Side-chain requirements of a nanobody against ribonuclease P protein component 3

A largely helical surface rich in glutamate, lysine and arginine poses a chemical problem: a binder must cover it while compensating the charged groups for the water they lose. Such a site on ribonuclease P protein component 3, from a Candidatus Bathyarchaeota archaeon, was examined with nanobody variants, each made from and compared with the best design so far, the incumbent. However plausible, the structures and binding effects described here were computed, not measured.

Target sequence: MKRLFVDLHLCPPMNQIEKVRSLVEKSAELGYNAVGLTLPIKMKKENIDIIRKICEDLGLDFVTRIDLAPKRAKELLNILKRIRRKFEVIAVQCNTKEVAIQAAKDRRVDLLLFSLNNPKRHFFSASEASLASEKNSALEINLAPLLYLGGAARIRLMKILRRDVLIARKFGVPIVLSSGCDSPHLLRKPEDYAFLAYLIGLDPYVARESLSSNPMEIIKRNRKKLSPNYVCPGVYIVKRGEDC

Starting nanobody: QVQLQESGGGLVQPGGSLRLSCAASGFTVSDRSTGWFRQAPGKEREFVAASRAETGITNYADSVKGRFTISTDNAKNTVYLQMNSLNSGDTAVYYCAARKNGFFTSSAPEAYAYWGQGTQVTVSS

In silico complex, binder last:
């Protein structure tokens, strides 16, 4: 059975359609079956439909994603109330300890992202891992920085990521690997990203899960929740009425 | 309390088939990710298969892919492992496992909170 591969974190400038096209074309060429593109909080449905058509013509499943970077936990809660049903995947950049704890314990958050620039502001710890494992959010690791950083900066990044992988393993936190880039030159085949993941401590099976079944679980569970026939977990309407 | 009980192990000839069952109590199998692991004498416990019934996601170890099938029967609250084309490398104690709260399948034994007692599978001529 052929494994399906996913890159949930393509970050092209969404107002430059040819850059969007170039990035998704490269993803399809490299063997990905689904791609997540980070959308602005407000985007016309017409523009989303154009991107969906580009992806469909390439045989790609287009996943709508938003990245949130709240400064306070209350801000996160307010945003989630307004937008949870508007995007298939919600990622939170955890730039404060308060946000990291709130995001890790909130069932509406799919992906947790942590700062890789400053170890003192890297808030993934046992506390966040324990919460995430209970609330079914995943630690997302962008791999493009391993490709464009060099020297001491790359070494520091690898040390941070190796620590994160160990914590995630200890607490059973699922990992999602993604590119996190805006340039086709930083995209790699799933197997090449799995090799980078091996270098930061993921065994080969976990690396493949992080590129396939883990992001697919998020997509499938959220599409069920967003389905017009969806009522609650395990309950579906057989026929949808207009006033449902 | 959560309990998992494996059954269906035994002696089988190479090329044969066997179906393992894992009866679950204290939780609904469709609500959690479940998996099968195995341990041969003198070796570390290794991943065999995992599934998330609600989403249909499955993962298999490379050594068993195409030969083994994990499935569930929600009415019986039971997880199955259908093992075909068995060879001597499949001889092991097979364990059923379940995650406490996680929806994600995992090949890592650390992700699983509940384990069965194991059932012996022996493949010999």
């Amino acid at each position: 059975m052929k494994r399906l591969f996913v890159d949930l974190h393509l970050c092209p400038p969404m107002n430059q359609i040819e850059k969007v096209r170039s990035l998704v074309e490269k993803s399809a060429e490299l063997g990905y079956n689904a791609v997540g593109l980070t959308l602005p909080i407000k985007m016309k449905k017409e523009n989303i439909d154009i991107i969906r058509k580009i992806c469909e013509d390439l045989g790609l499943d287009f996943v709508t994603r938003i990245d949130l970077a709240p400064k306070r936990a209350k801000e996160l809660l307010n945003i989630l109330k307004r937008i949870r049903r508007k995007f298939e995947v919600i990622a939170v950049q955890c730039n404060t300890k308060e946000v990291a704890i709130q995001a890790a314990k909130d069932r509406r958050v799919d992906l947790l992202l942590f700062s890789l620039n400053n170890p003192k502001r890297h808030f993934f710890s046992a506390s966040e891992a324990s919460l995430a494992s209970e609330k079914n959010s995943a630690l997302e690791i962008n791999l493009a920085p391993l490709l464009y950083l060099g020297g001491a900066a790359r070494i520091r990044l690898m040390k941070i990521l190796r620590r994160d992988v160990l914590i995630a393993r200890k607490f059973g936190v699922p990992i999602v690997l993604s590119s996190g880039c805006d340039s086709p030159h930083l995209l790699r085949k799933p197997e090449d990203y799995a090799f980078l993941a091996y270098l930061i401590g993921l065994d080969p099976y976990v690396a493949r899960e992080s590129l396939s079944s883990n992001p697919m679980e998020i997509i499938k569970r959220n599409r069920k929740k967003l389905s017009p026939n969806y009522v609650c977990p395990g309950v579906y309407i057989v026929k949808r009425g207009e006033d449902c | 309390q959560v309990q998992l009980q494996e059954s269906g192990g035994g002696l089988v000839q190479p090329g044969g088939s066997l179906r393992l069952s894992c009866a679950a109590s204290g939780f609904t199998v469709s609500d959690r990710s479940t998996g099968w692991f195995r341990q041969a004498p003198g070796k570390e416990r290794e991943f065999v298969a995992a599934s998330r019934a609600e989403t249909g996601i499955t993962n298999y170890a490379d050594s068993v892919k195409g030969r083994f099938t994990i499935s569930t029967d929600n009415a019986k609250n039971t997880v199955y492992l259908q093992m075909n084309s068995l060879n001597s490398g499949d001889t092991a104690v097979y364990y059923c496992a379940a995650r406490k709260n996680g929806f994600f399948t995992s090949s890592a034994p650390e992700a699983y909170a509940y384990w069965g007692q194991g059932t012996q599978v022996t493949v010999s001529s």

Numbering runs sequentially along each chain, not by an antibody scheme, and residues belong to the nanobody unless assigned to the target.

1. R52K and F104I altered a CDR2 arginine that formed a salt bridge with target E217 and a CDR3 ring that lay against target N136, P174, N214, E217 and I218. Together they greatly worsened predicted binding. The complex could not be modelled reliably, so neither new contacts nor individual blame could be assigned.

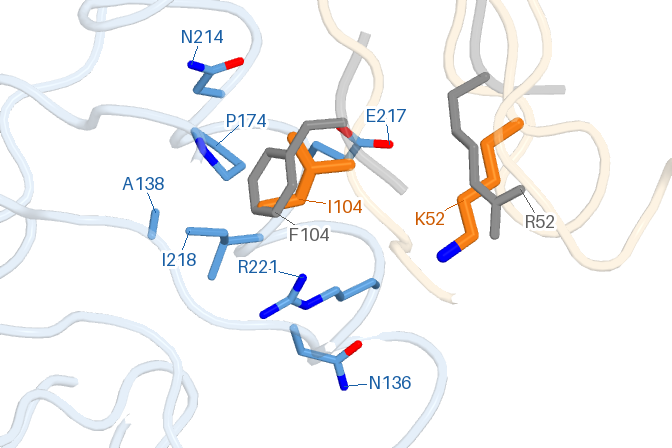
R52K and F104I are shown with old side chains in gray, new ones in orange and target residues, including P174, N214, E217 and I218, in blue. Throughout, dashed lines are the polar contacts of just the one model drawn; the text counts only contacts that most of the models share.

2. A108L enlarged a CDR3 alanine that had no persistent target contact. In predicted binding, this variant underperformed the incumbent. Leucine reached target R169 and V206, but the R52 salt bridge to target E217 and the N59 hydrogen bond to target R3 were lost, which may have outweighed the added packing.

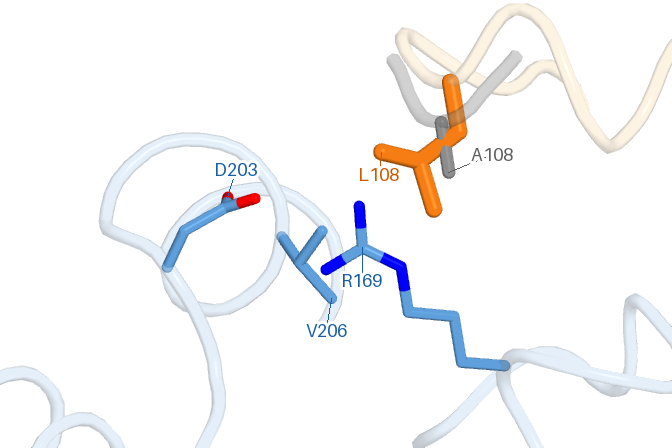
A108L is shown with target R169, D203 and V206.

3. G56D replaced a CDR2 glycine that made no stable contact. With aspartate present, the modelled hold tightened, and the variant became the incumbent. D56 only grazed target K220. Attraction to that lysine may have helped, although so faint a contact did not establish the cause.

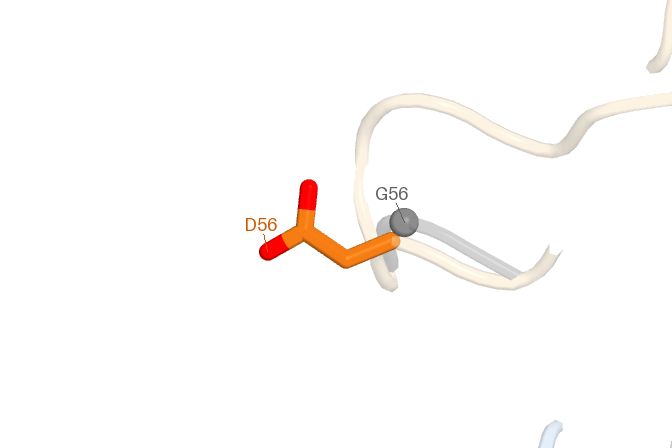
G56D is shown with no target residue near enough to draw.

4. S106H put an imidazole in place of a CDR3 serine that brushed target E209. The mutation worsened predicted binding. Histidine made only marginal contact with target V206 and E209, suggesting that it added bulk without finding a useful partner.

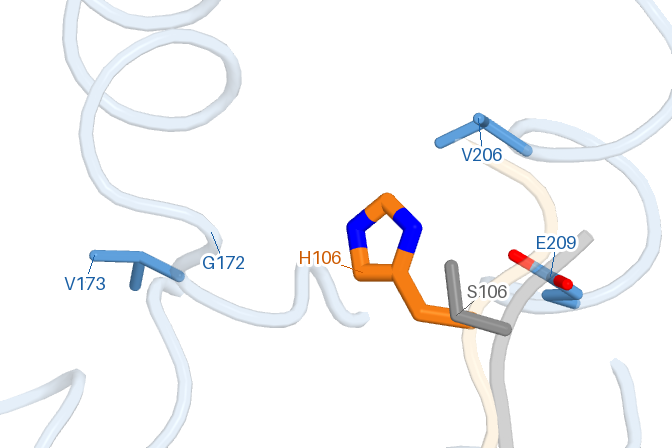
S106H is shown with target G172, V173, V206 and E209.

5. F103G removed a CDR3 ring that rested on target N136, while A108L enlarged an alanine that now skimmed target R169. The variant's computed binding outperformed that of the incumbent, and both mutations were kept. G103 retained the backbone hydrogen bond to target N136, although N101 lost its own, and L108 packed against target R169 and V206. Glycine may have freed the loop to accommodate the previously unfavorable leucine, but G56D had also arrived since variant 2.

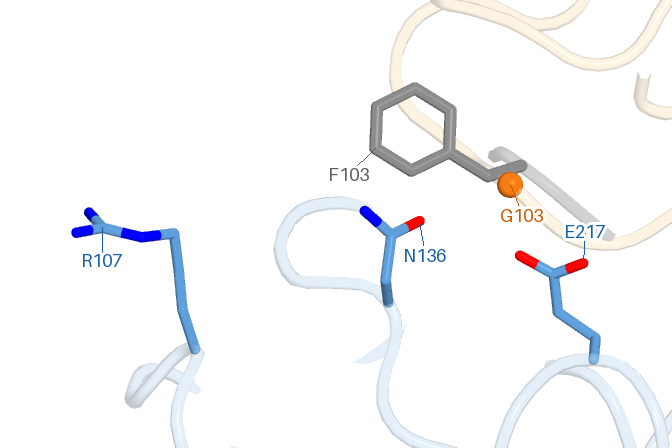
F103G is shown with target R107, N136 and E217.

6. N101D charged a CDR3 residue lightly touching target S133, E134 and N136, and L108I reshaped the leucine lying on target R169 and V206. With both present, the predicted hold loosened sharply. I108 kept those partners, D101 only grazed target N136, and S107 lost its packing against target Y205. An acid near target E134 or a β-branched residue in the loop could have been responsible.

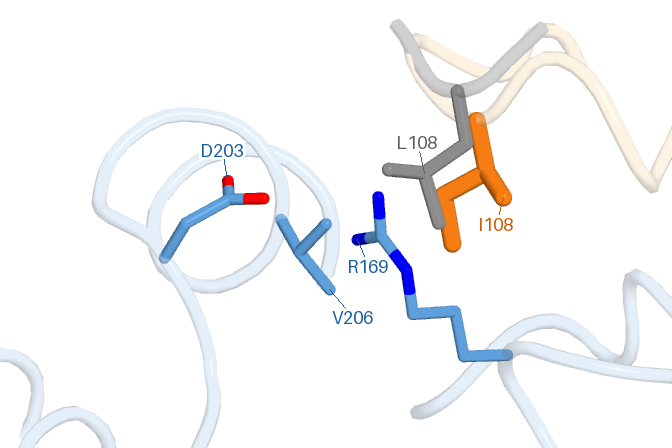
L108I is shown with target R169, D203 and V206.

7. N59D changed a CDR2 asparagine hydrogen-bonded to target R3 and S213, and G102Q enlarged a CDR3 glycine at the edge of target N136. The pair made computed binding far worse, and no dependable binding geometry emerged. Loss of the amide donor or of glycine's flexibility was a possible cause, but the two were not separated.

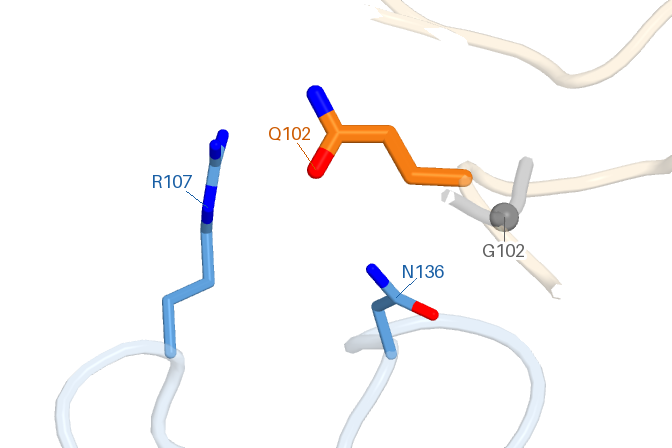
G102Q is shown with target R107 and N136.

8. L108D exchanged the leucine against target R169 and V206 for an acid. The variant's predicted binding fell far below the incumbent's. D108 formed a salt bridge with target R169, but the leucine's packing disappeared, as did that of framework D62 on target Y205 and F104 on target N136. The ion pair apparently could not repay these losses in this background.

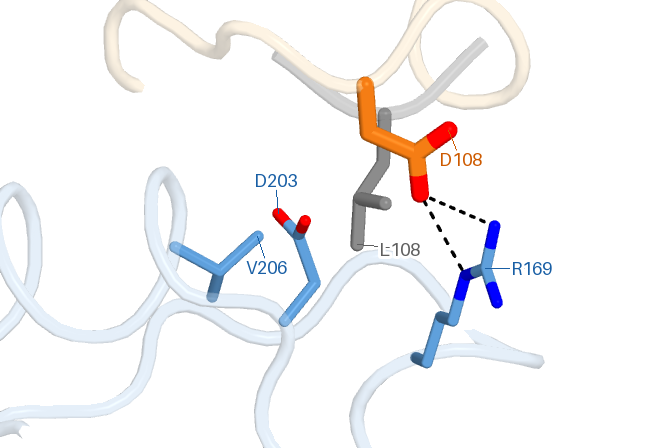
L108D is shown with target R169, D203 and V206.

9. I57V trimmed a CDR2 side chain seated against target S213, M216, E217 and K220. With valine there, the modelled hold loosened. V57 no longer reached target K220, and T55 lost its backbone hydrogen bond to that lysine, although N59 gained a bond to target E209. Isoleucine's extra carbon probably helped seat the loop on the helix.

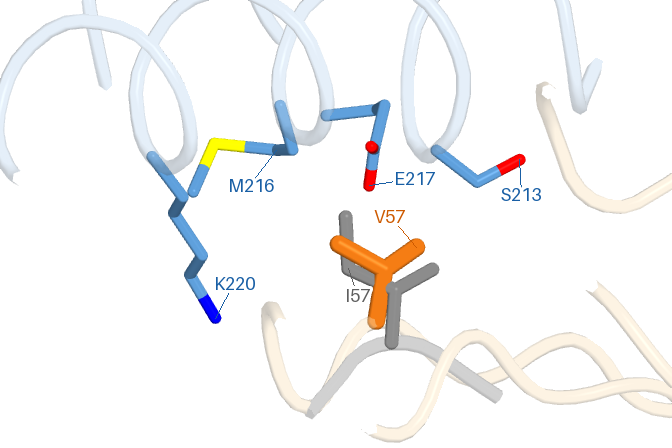
I57V is shown with target S213, M216, E217 and K220.

10. R52S shortened the arginine paired with target E217. The mutation improved predicted binding and was carried forward. Serine hydrogen-bonded to the same glutamate, and N101 gained bonds to target N136 and the backbone of target S133. A compact donor may have let the loops settle better, despite E54 approaching the like-charged target E217 and the loss of G103's bond to target N136 and S107's packing on target Y205.

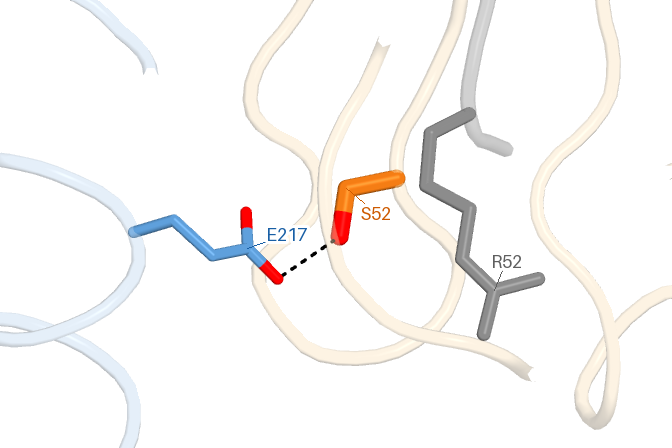
R52S is shown with target E217.

11. T55N replaced a CDR2 threonine that hydrogen-bonded to target E217, made a backbone bond to target K220, and packed against both and target R221. The variant greatly underperformed the incumbent in computed binding. N55 found no lasting contact, and N101 lost its newly gained hydrogen bonds. Asparagine presumably could not reproduce threonine's close pairing of hydroxyl and methyl groups.

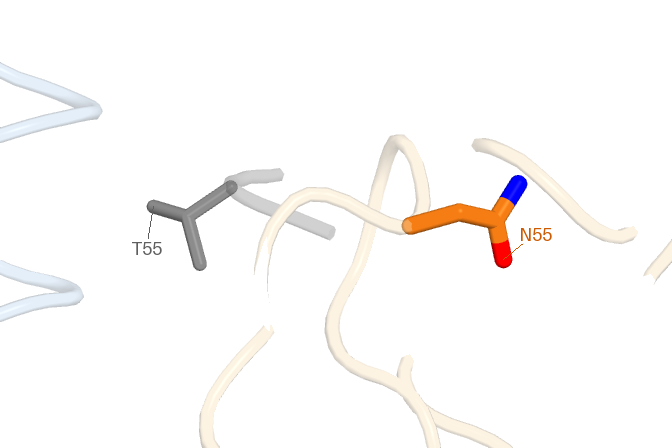
T55N is shown with the old binder laid onto the new pose and no target residue near enough to draw.

12. S106Y placed a phenol where serine lightly touched target E209. With tyrosine present, the predicted hold weakened. The ring merely skirted target A168, R169, G172, V173 and E209. E54 gained a salt bridge with target R107, but D62 lost its backbone hydrogen bond to target Y205. As with histidine, the ring seemed to find no pocket.

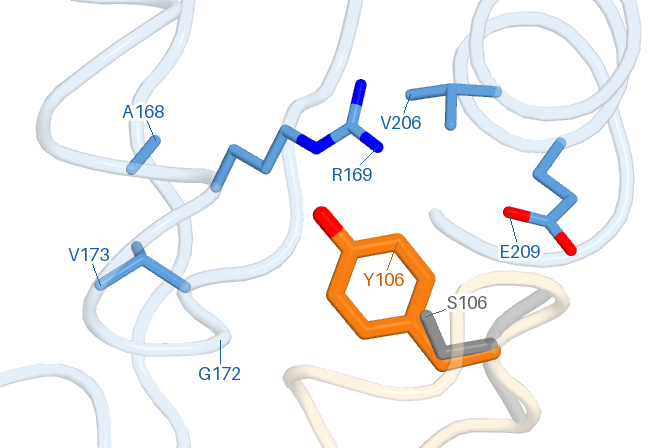
S106Y is shown with target A168, R169, G172, V173, V206 and E209.

13. S106P and S107N changed adjacent CDR3 serines, the first brushing target E209 and the second making backbone and side-chain hydrogen bonds to it. The combination severely worsened modelled binding. P106 had no regular partner, and N107 only grazed target Y205, V206 and E209. N59 traded its bond to target S213 for one to target E209. Losing the S107 bonds was probably costly, although either mutation could have caused that loss.

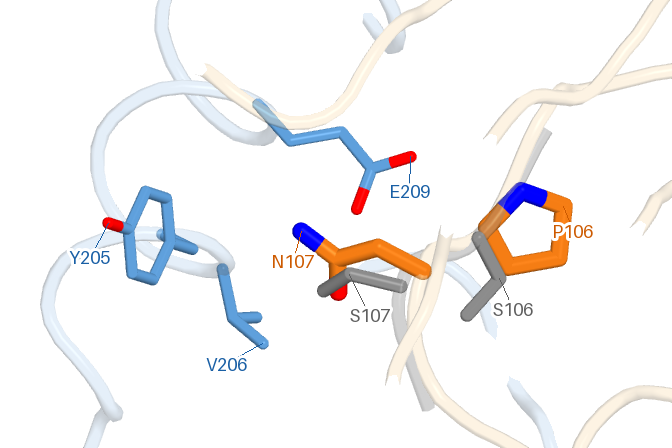
S106P and S107N are shown with target Y205, V206 and E209.

14. T55W substituted an indole for the threonine nestled against target E217, K220 and R221. This variant's predicted binding was far poorer than the incumbent's. Tryptophan lay on target R221 and K225, and although contacts appeared elsewhere, S52 lost its bond to target E217 and I57 its packing on target M216. The large ring likely displaced CDR2.

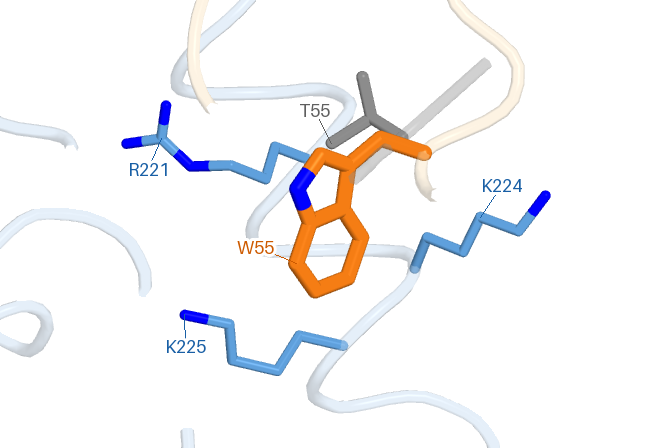
T55W is shown with target R221, K224 and K225, the old binder being laid onto the new pose.

15. D56G reverted an aspartate that by then had no persistent contact, and F104M replaced the ring lying against target N136, P174, N214, E217 and I218. With both present, the computed hold loosened. Methionine kept all of that packing except on target N136, but S52, T55 and residue 104 lost their hydrogen bonds to target E217. New contacts elsewhere apparently did not compensate, and neither mutation could be singled out.

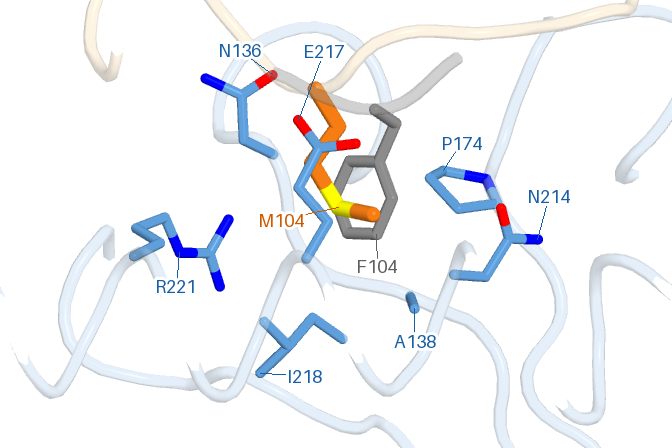
F104M is shown with target residues including N136, P174, N214, E217 and I218.

16. R99K changed a CDR3 arginine hydrogen-bonded to the backbone of target G172. The mutation left predicted binding about the same and was not adopted. Lysine made no stable contact, suggesting that the arginine's bond contributed little.

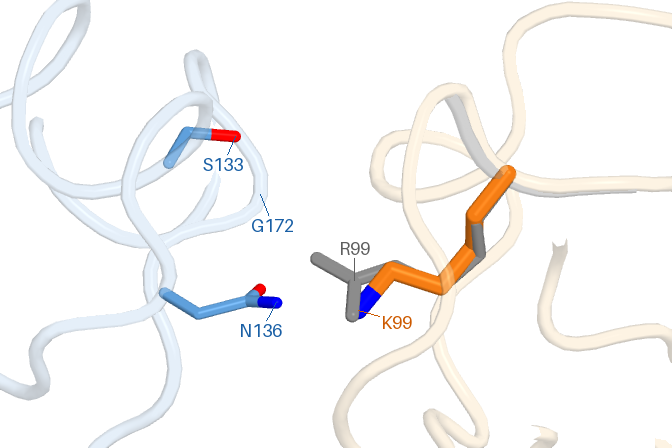
R99K is shown with target S133, N136 and G172.

17. T105V altered a CDR3 threonine that brushed target S213 and N214, and L108D replaced the leucine on target R169 and V206. The variant's modelled binding paralleled that of the incumbent, which was retained. V105 lightly touched target E209, S213 and N214, and E54 gained a hydrogen bond to target N136. Unlike in variant 8, D108 packed against target R169 as well as pairing with its charge. This may have softened the loss of leucine, but the difference could have stemmed from T105V or the intervening R52S.

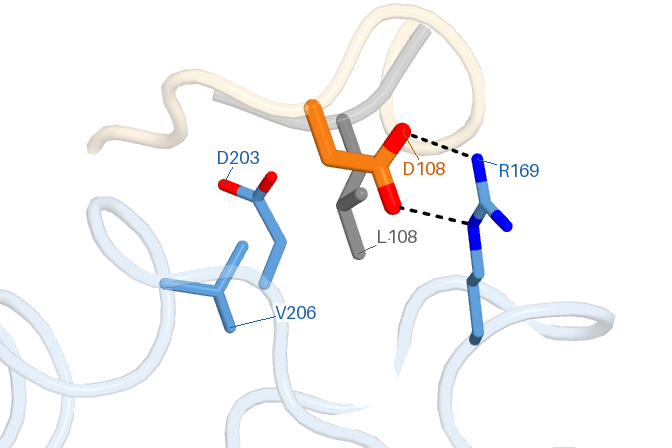
L108D is shown with target R169, D203 and V206.

The best design was variant 10, which carried R52S, G56D, F103G and A108L. It was predicted to bind far better than the starting nanobody, with a confidently modelled interface.

Final nanobody: QVQLQESGGGLVQPGGSLRLSCAASGFTVSDRSTGWFRQAPGKEREFVAASSAETDITNYADSVKGRFTISTDNAKNTVYLQMNSLNSGDTAVYYCAARKNGGFTSSLPEAYAYWGQGTQVTVSS

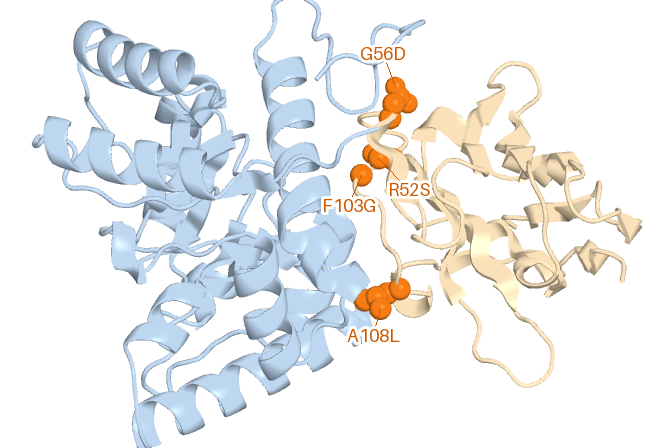
The final complex is shown with the target in pale blue, the nanobody in pale orange and side chains that differ from the start as orange spheres.

The predictions favored compact hydroxyl residues at positions 52 and 55 to hydrogen-bond with target E217, and isoleucine at 57 to cover target M216, E217 and K220. Aspartate was preferred to glycine at 56, without a clear structural reason. In CDR3, the favored interface used an aromatic F104 across target P174, N214 and I218, and a small polar S107 bonded to target E209. N59 supplied an amide for target R3 and S213, and D62 an acid for target R208. Support for these four was less direct, since 59, 104 and 107 were changed only in double mutants and 62 not at all.

Leucine at 108, against target R169 and V206, was favored in the company of G103 and D56, whereas aspartate there was tolerated in only one of two settings. Position 99 accepted arginine or lysine. The predictions argued against asparagine or tryptophan at 55, a shorter side chain at 57 and aromatic rings at 106, and generally favored close fit with preserved hydrogen bonds over added bulk or a salt bridge alone.